Side-chain changes in a minibinder against a Streptomyces DUF4326 protein

The target is a DUF4326 domain-containing protein from Streptomyces.

Target sequence: MSTPALPVRRKRERTEGWRKGDGVIVDRTTRDFGNPFTLDWAYTLKLAERGDRAKAHEAVVDLYRKWLAGDRTYFNDAEYDLQRDRVLDRLEELRGKDLICPCELGLACHADVLMQWANADPAETARYVTLARRRVDRSRARRGETPLQHLRDAA

Starting sequence of the 68-residue binder: SDEQLKQLAIEFLKKKNPALAENAQEIKEVEDIEELSTTITDVAGIYNPVEKRKLTDEFEAYVKEVLG

All structures, and all judgments of whether a change helps, harms or maintains binding, come from computation rather than measurement.

The first variant combines E31I and P49A, and computed binding falls sharply. In the starting binder, loop residue Glu31 forms a salt bridge with target Arg138, while Pro49 in helix 4 rests against target Trp41 and Tyr74. The changes remove both the charge and the proline ring, but the variant has no reliable modelled pose and neither loss can be singled out. The starting design remains the baseline.

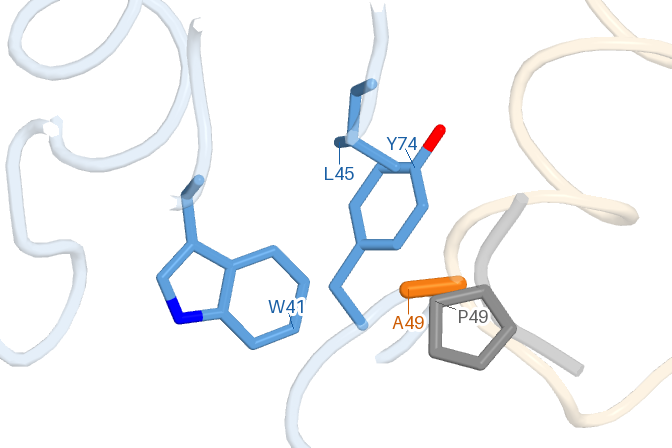
P49A overlaid on the baseline pose, with the old side chain gray, the new one orange and target Trp41, Leu45 and Tyr74 blue. Each close-up shows one of several predicted models, with close polar atoms joined by dashes; some don't hold up in repeat predictions, and the text doesn't count them.

E35Q, in helix 3, is predicted to impair binding severely. Binder Glu35 lies against target Arg135 and Arg138 and forms salt bridges with Arg138 and Arg142. The variant cannot be placed with confidence. Since glutamine is similar in size but neutral, the missing charge is the likely cause.

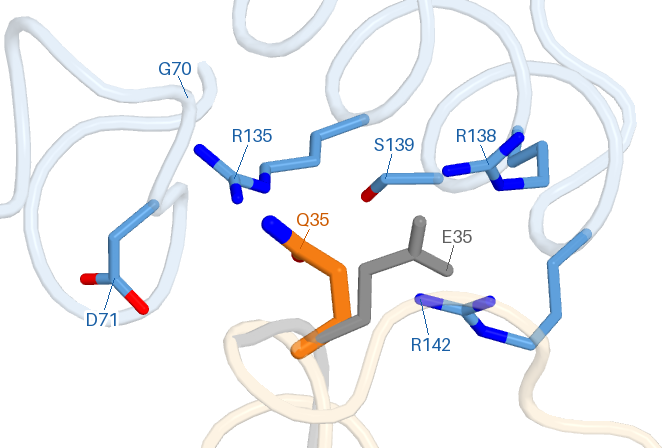
E35Q overlaid on the baseline pose, near target Arg135, Arg138 and Arg142.

With T56L, in helix 4, computed binding goes up greatly. Threonine only grazes target Tyr74, leucine grazes Thr73 and Tyr74, and binder Ser37 loses its hydrogen bond to target Thr73. These contacts do not explain the gain, although leucine's greater preference for helices may stabilize the binder. This variant becomes the baseline.

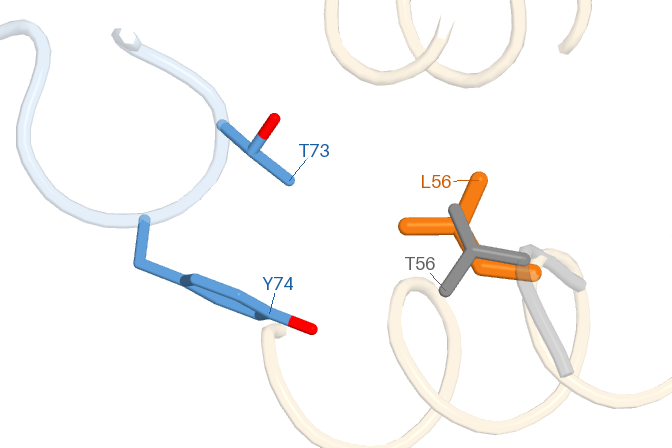
T56L beside target Thr73 and Tyr74.

R53M, also in helix 4, lowers computed binding by a wide margin. In the baseline, binder Arg53 contacts target Leu45 and hydrogen-bonds to Tyr74. Methionine lies against target Leu45, Leu47 and Tyr74 but lacks that bond, suggesting that nonpolar contact cannot replace the charged, hydrogen-bonding end of arginine.

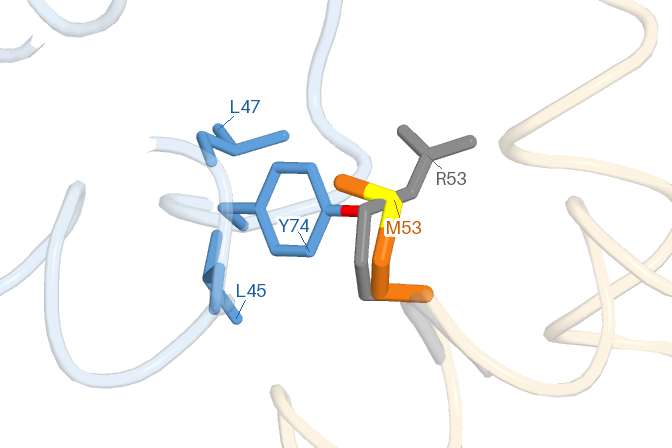
R53M with target Leu45, Leu47 and Tyr74.

Together, E26I and E35K are predicted to impair binding greatly. Binder Glu26, in helix 2, only brushes target Arg142, whereas Glu35 forms salt bridges with Arg138 and Arg142. No dependable pose emerges for the variant. A lysine among these arginines would probably be repelled, though a contribution from E26I cannot be excluded.

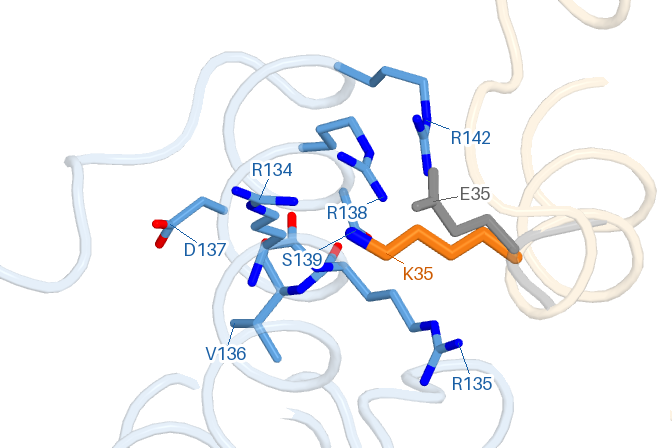
E35K overlaid on the baseline pose, among target Arg135, Arg138 and Arg142.

The pairing of E35D with L56I sends computed binding steeply down, again without a trustworthy pose. Aspartate keeps the charge of binder Glu35 but may be too short to reach the target arginines. Isoleucine, branched close to the backbone, may suit helix 4 less well than leucine. Either change could be responsible.

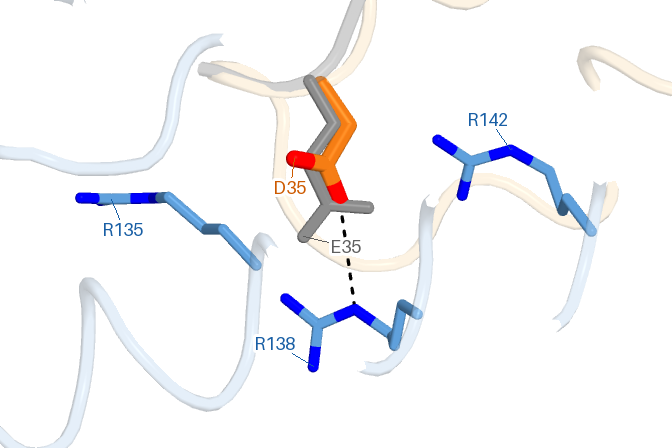
E35D with target Arg135, Arg138 and Arg142.

E34R, in helix 3, causes a large drop in computed binding. Both side chains lie against target Arg135, but the new arginine brings a positive charge close to it. Repulsion is the likely explanation.

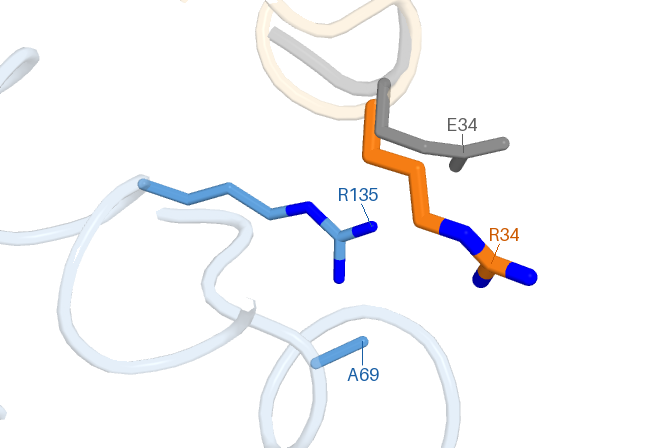
E34R near target Ala69 and Arg135.

A variant carrying N23K and K52A is predicted to improve binding. In helix 2, Asn23 has no persistent target contact, while Lys23 hydrogen-bonds to the backbone of target Arg142. In helix 4, Lys52 contacts target Thr73 and bonds to its backbone, while the smaller Ala52 sits against Tyr74.

Elsewhere, binder Thr39 and Asp42 gain hydrogen bonds to target Arg142 and Ser139, respectively, and binder Glu31 loses its salt bridge with target Arg138. The benefit may come from either change or from this wider adjustment. Both changes join the baseline.

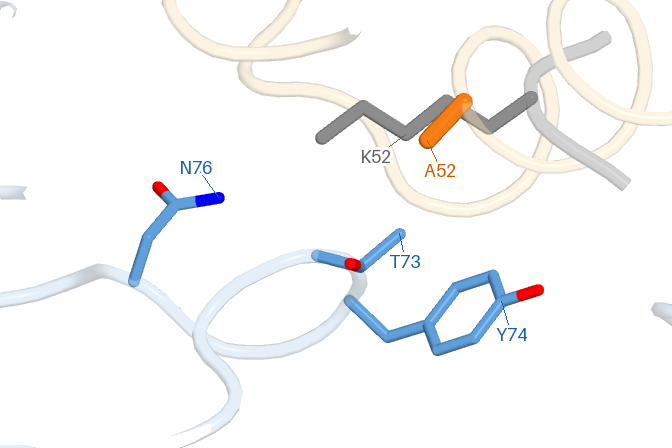
K52A with target Thr73, Tyr74 and Asn76.

Computed binding goes far down with E35W. Tryptophan still touches target Arg135 but cannot form the salt bridge that glutamate makes with Arg138. New salt bridges from binder Glu26 and Glu31 apparently do not compensate. As with glutamine, the result points to a need for negative charge at position 35.

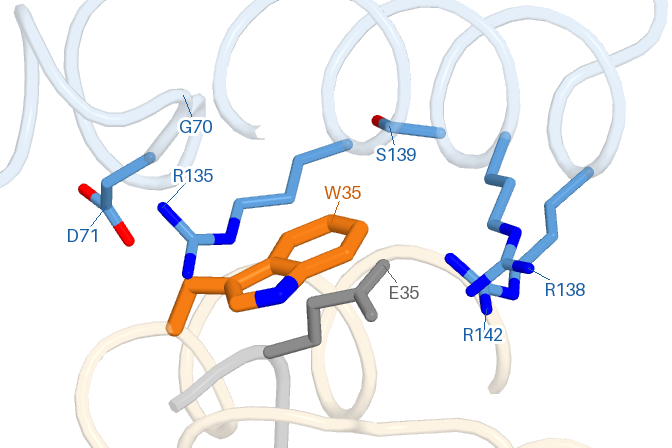
E35W among target Arg135, Arg138 and Arg142.

T38P with P49D is predicted to impair binding heavily. Binder Thr38, in helix 3, hydrogen-bonds to target Asp71, Thr73 and the backbone of Arg72. Proline lacks its hydroxyl and tends to distort helices, while Asp49 would put a charge against target Trp41 and Tyr74. Both are plausible causes, but the variant's placement is too uncertain to show what happens.

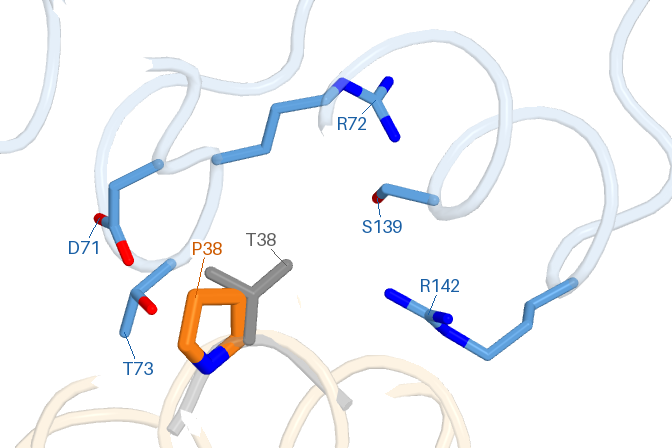
T38P overlaid on the baseline pose, beside target Asp71, Arg72 and Thr73.

Combining T38S and D42P, both in helix 3, lowers computed binding sharply. Serine keeps contact with target Arg72 but loses threonine's side-chain hydrogen bonds to that loop. Binder Asp42 bonds to target Ser139 and forms salt bridges with Arg142 and Arg143, whereas proline scarcely reaches Arg143. The binder also shifts on the target, and the effects of the two changes cannot be separated.

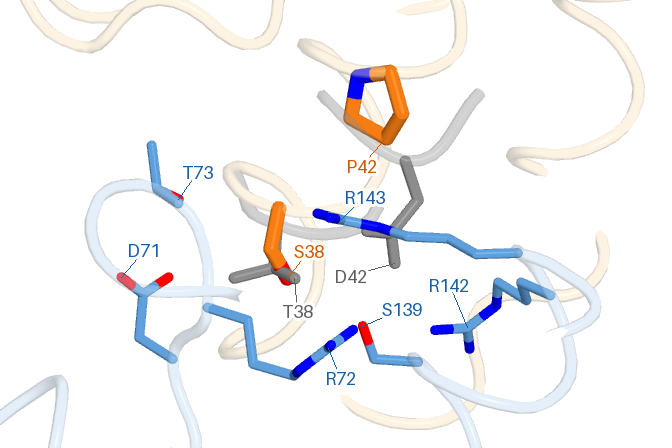
T38S and D42P with target Asp71, Arg72, Thr73, Ser139, Arg142 and Arg143.

With T39A and Y47N, computed binding goes up. In helix 3, Ala39 stays against target Arg142 without threonine's hydrogen bond. In the following loop, Asn47 hydrogen-bonds to target Arg143, which tyrosine only leans against, and a backbone bond to target Asn76 passes from binder residue 47 to Ile46. Binder Glu34 also gains a salt bridge with target Arg135. Neither change can be credited alone, and both are carried into the baseline.

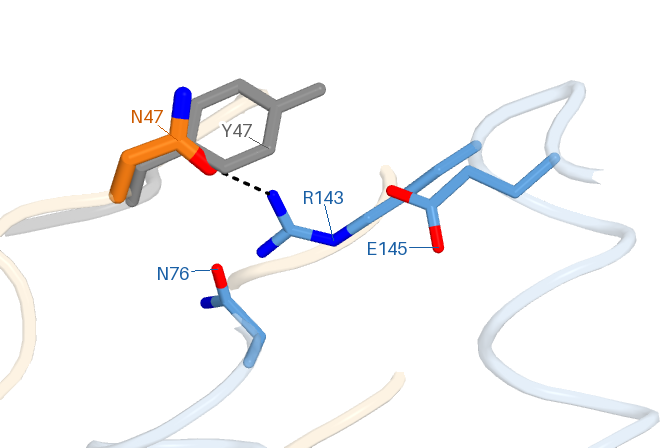
Y47N near target Asn76, Arg143 and Glu145.

E26T together with the reversal N47Y leaves computed binding about the same. Binder Thr26 gains a hydrogen bond to target Arg142, while Tyr47 touches Arg143 without asparagine's bond. These effects may cancel, or both positions may simply be tolerant. The baseline keeps Glu26 and Asn47.

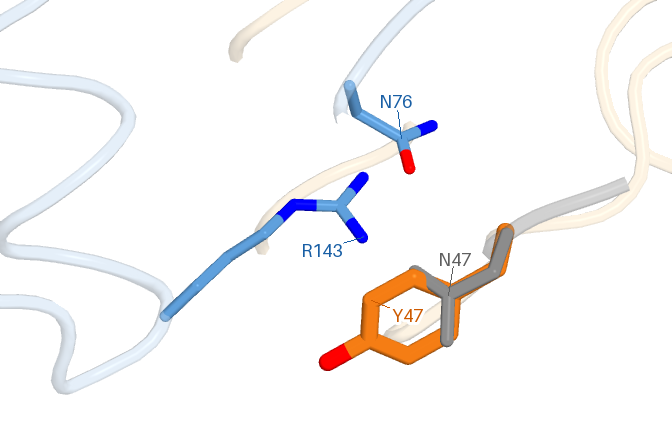
N47Y beside target Asn76 and Arg143.

The combination of E26D and A39E is predicted to impair binding. Binder Asp26 loses a marginal contact with target Arg142, and Glu39 forms a new salt bridge with that arginine. Meanwhile, the bridge between binder Glu34 and target Arg135 disappears. The contacts offer no clear explanation, but an added charge pair evidently does not guarantee a gain.

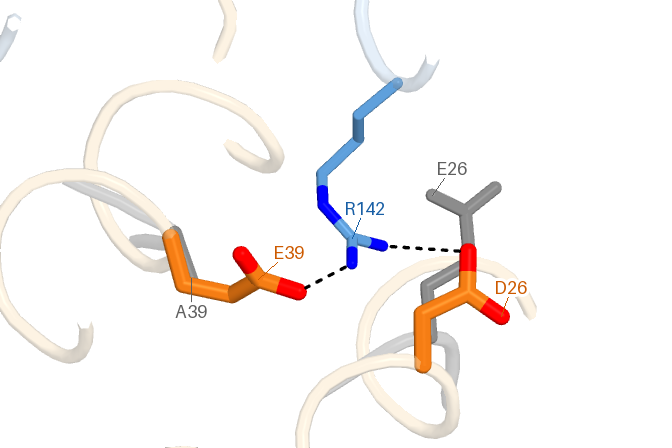
A39E and E26D with target Arg142.

D42N brings a large fall in computed binding. Asparagine remains against target Arg143 but loses aspartate's salt bridges with Arg142 and Arg143 and its hydrogen bond to Ser139. Binder Lys23 also releases the target backbone. Because the two side chains are nearly the same shape, the charge appears to be what matters.

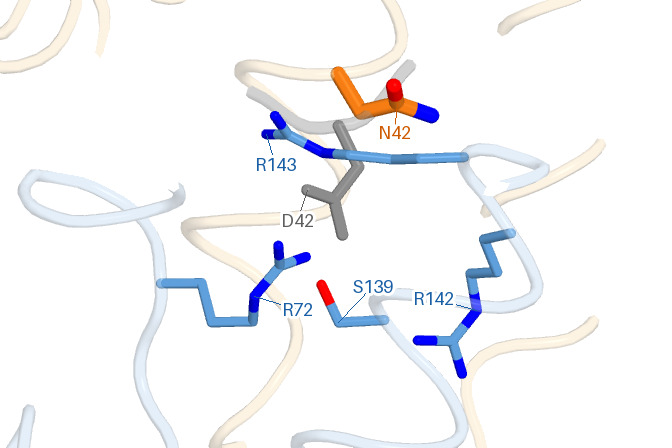
D42N with target Arg72, Ser139, Arg142 and Arg143.

G45D, in the loop after helix 3, has little effect on computed binding. Glycine makes only glancing contact with target Arg143, and aspartate forms a salt bridge with it. The simultaneous loss of the bridge from binder Glu34 to target Arg135 may offset this. The change is not kept.

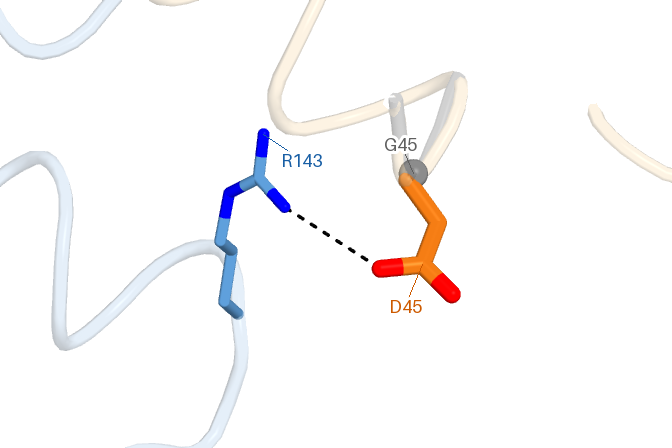
G45D beside target Arg143.

For D42L, computed binding is far below the baseline. Leucine lies against target Arg142 and Arg143 but makes none of aspartate's polar bonds. This agrees with the asparagine variant in suggesting that filling the space is insufficient without a carboxylate.

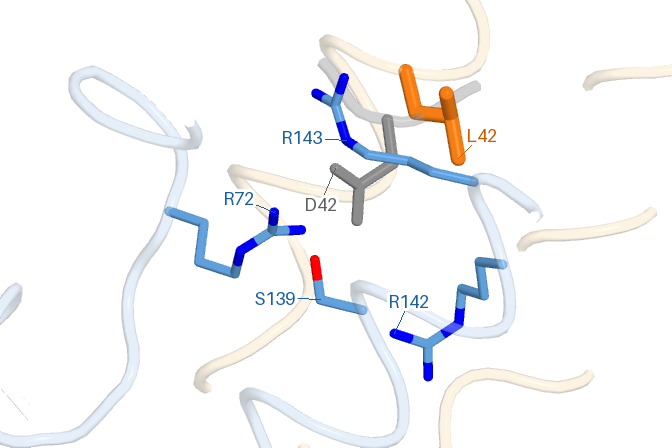
D42L with target Arg72, Ser139, Arg142 and Arg143.

E26K is predicted to preserve binding at about the same level. Binder Glu26 hardly contacts target Arg142, while Lys26 hydrogen-bonds to its backbone. Binder Lys23 loses the equivalent bond, so one lysine seems to substitute for the other. The baseline is unchanged.

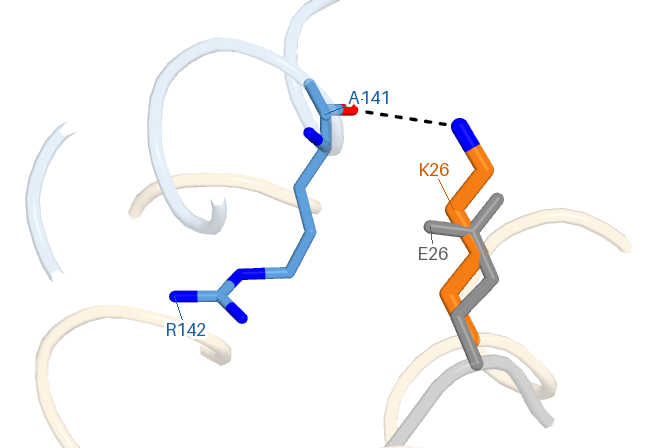
E26K near target Ala141 and Arg142.

The best design overall carries N23K, T39A, Y47N, K52A and T56L. Its modelled interface is confident, and its predicted binding is far better than that of the start.

Final sequence: SDEQLKQLAIEFLKKKNPALAEKAQEIKEVEDIEELSTAITDVAGINNPVEARKLLDEFEAYVKEVLG

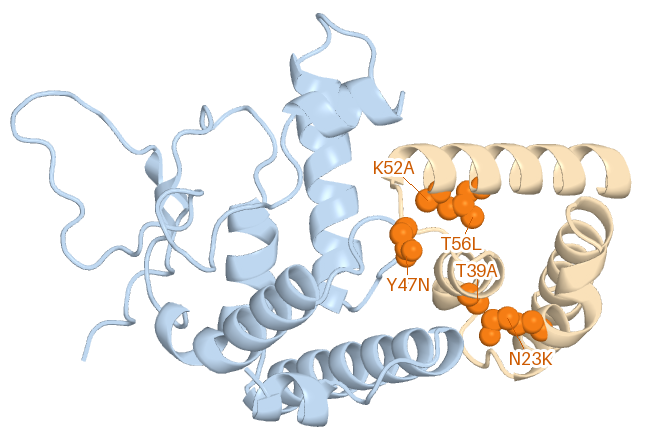
The final complex, with the target pale blue, the binder pale orange and side chains that differ from the start as orange spheres.

The predictions favor a binder that presents precisely placed acidic side chains to the target helix bearing Arg135, Arg138, Arg142 and Arg143. Binder Glu35 and Asp42 have the strongest support, since even their neutral amide counterparts greatly reduce computed binding, and glutamate is much preferred to arginine at position 34. Further acids at positions 39 and 45 bring no predicted benefit in the variants tested, while position 26 accepts either charge.

Along the rest of the interface, the models favor Thr38 for hydrogen bonding to the target loop from Asp71 to Thr73, Pro49 against target Trp41 and Tyr74, Arg53 bonded to Tyr74, and leucine at position 56. They also favor small residues at binder positions 39 and 52 and hydrogen-bonding side chains at 23 and 47, although the evidence for these, as for Thr38 and Pro49, comes only from paired changes. The predictions argue against removing the charge at 35 or 42, placing positive charge at 34 or 35, replacing Arg53 with methionine and, probably, introducing proline into helix 3.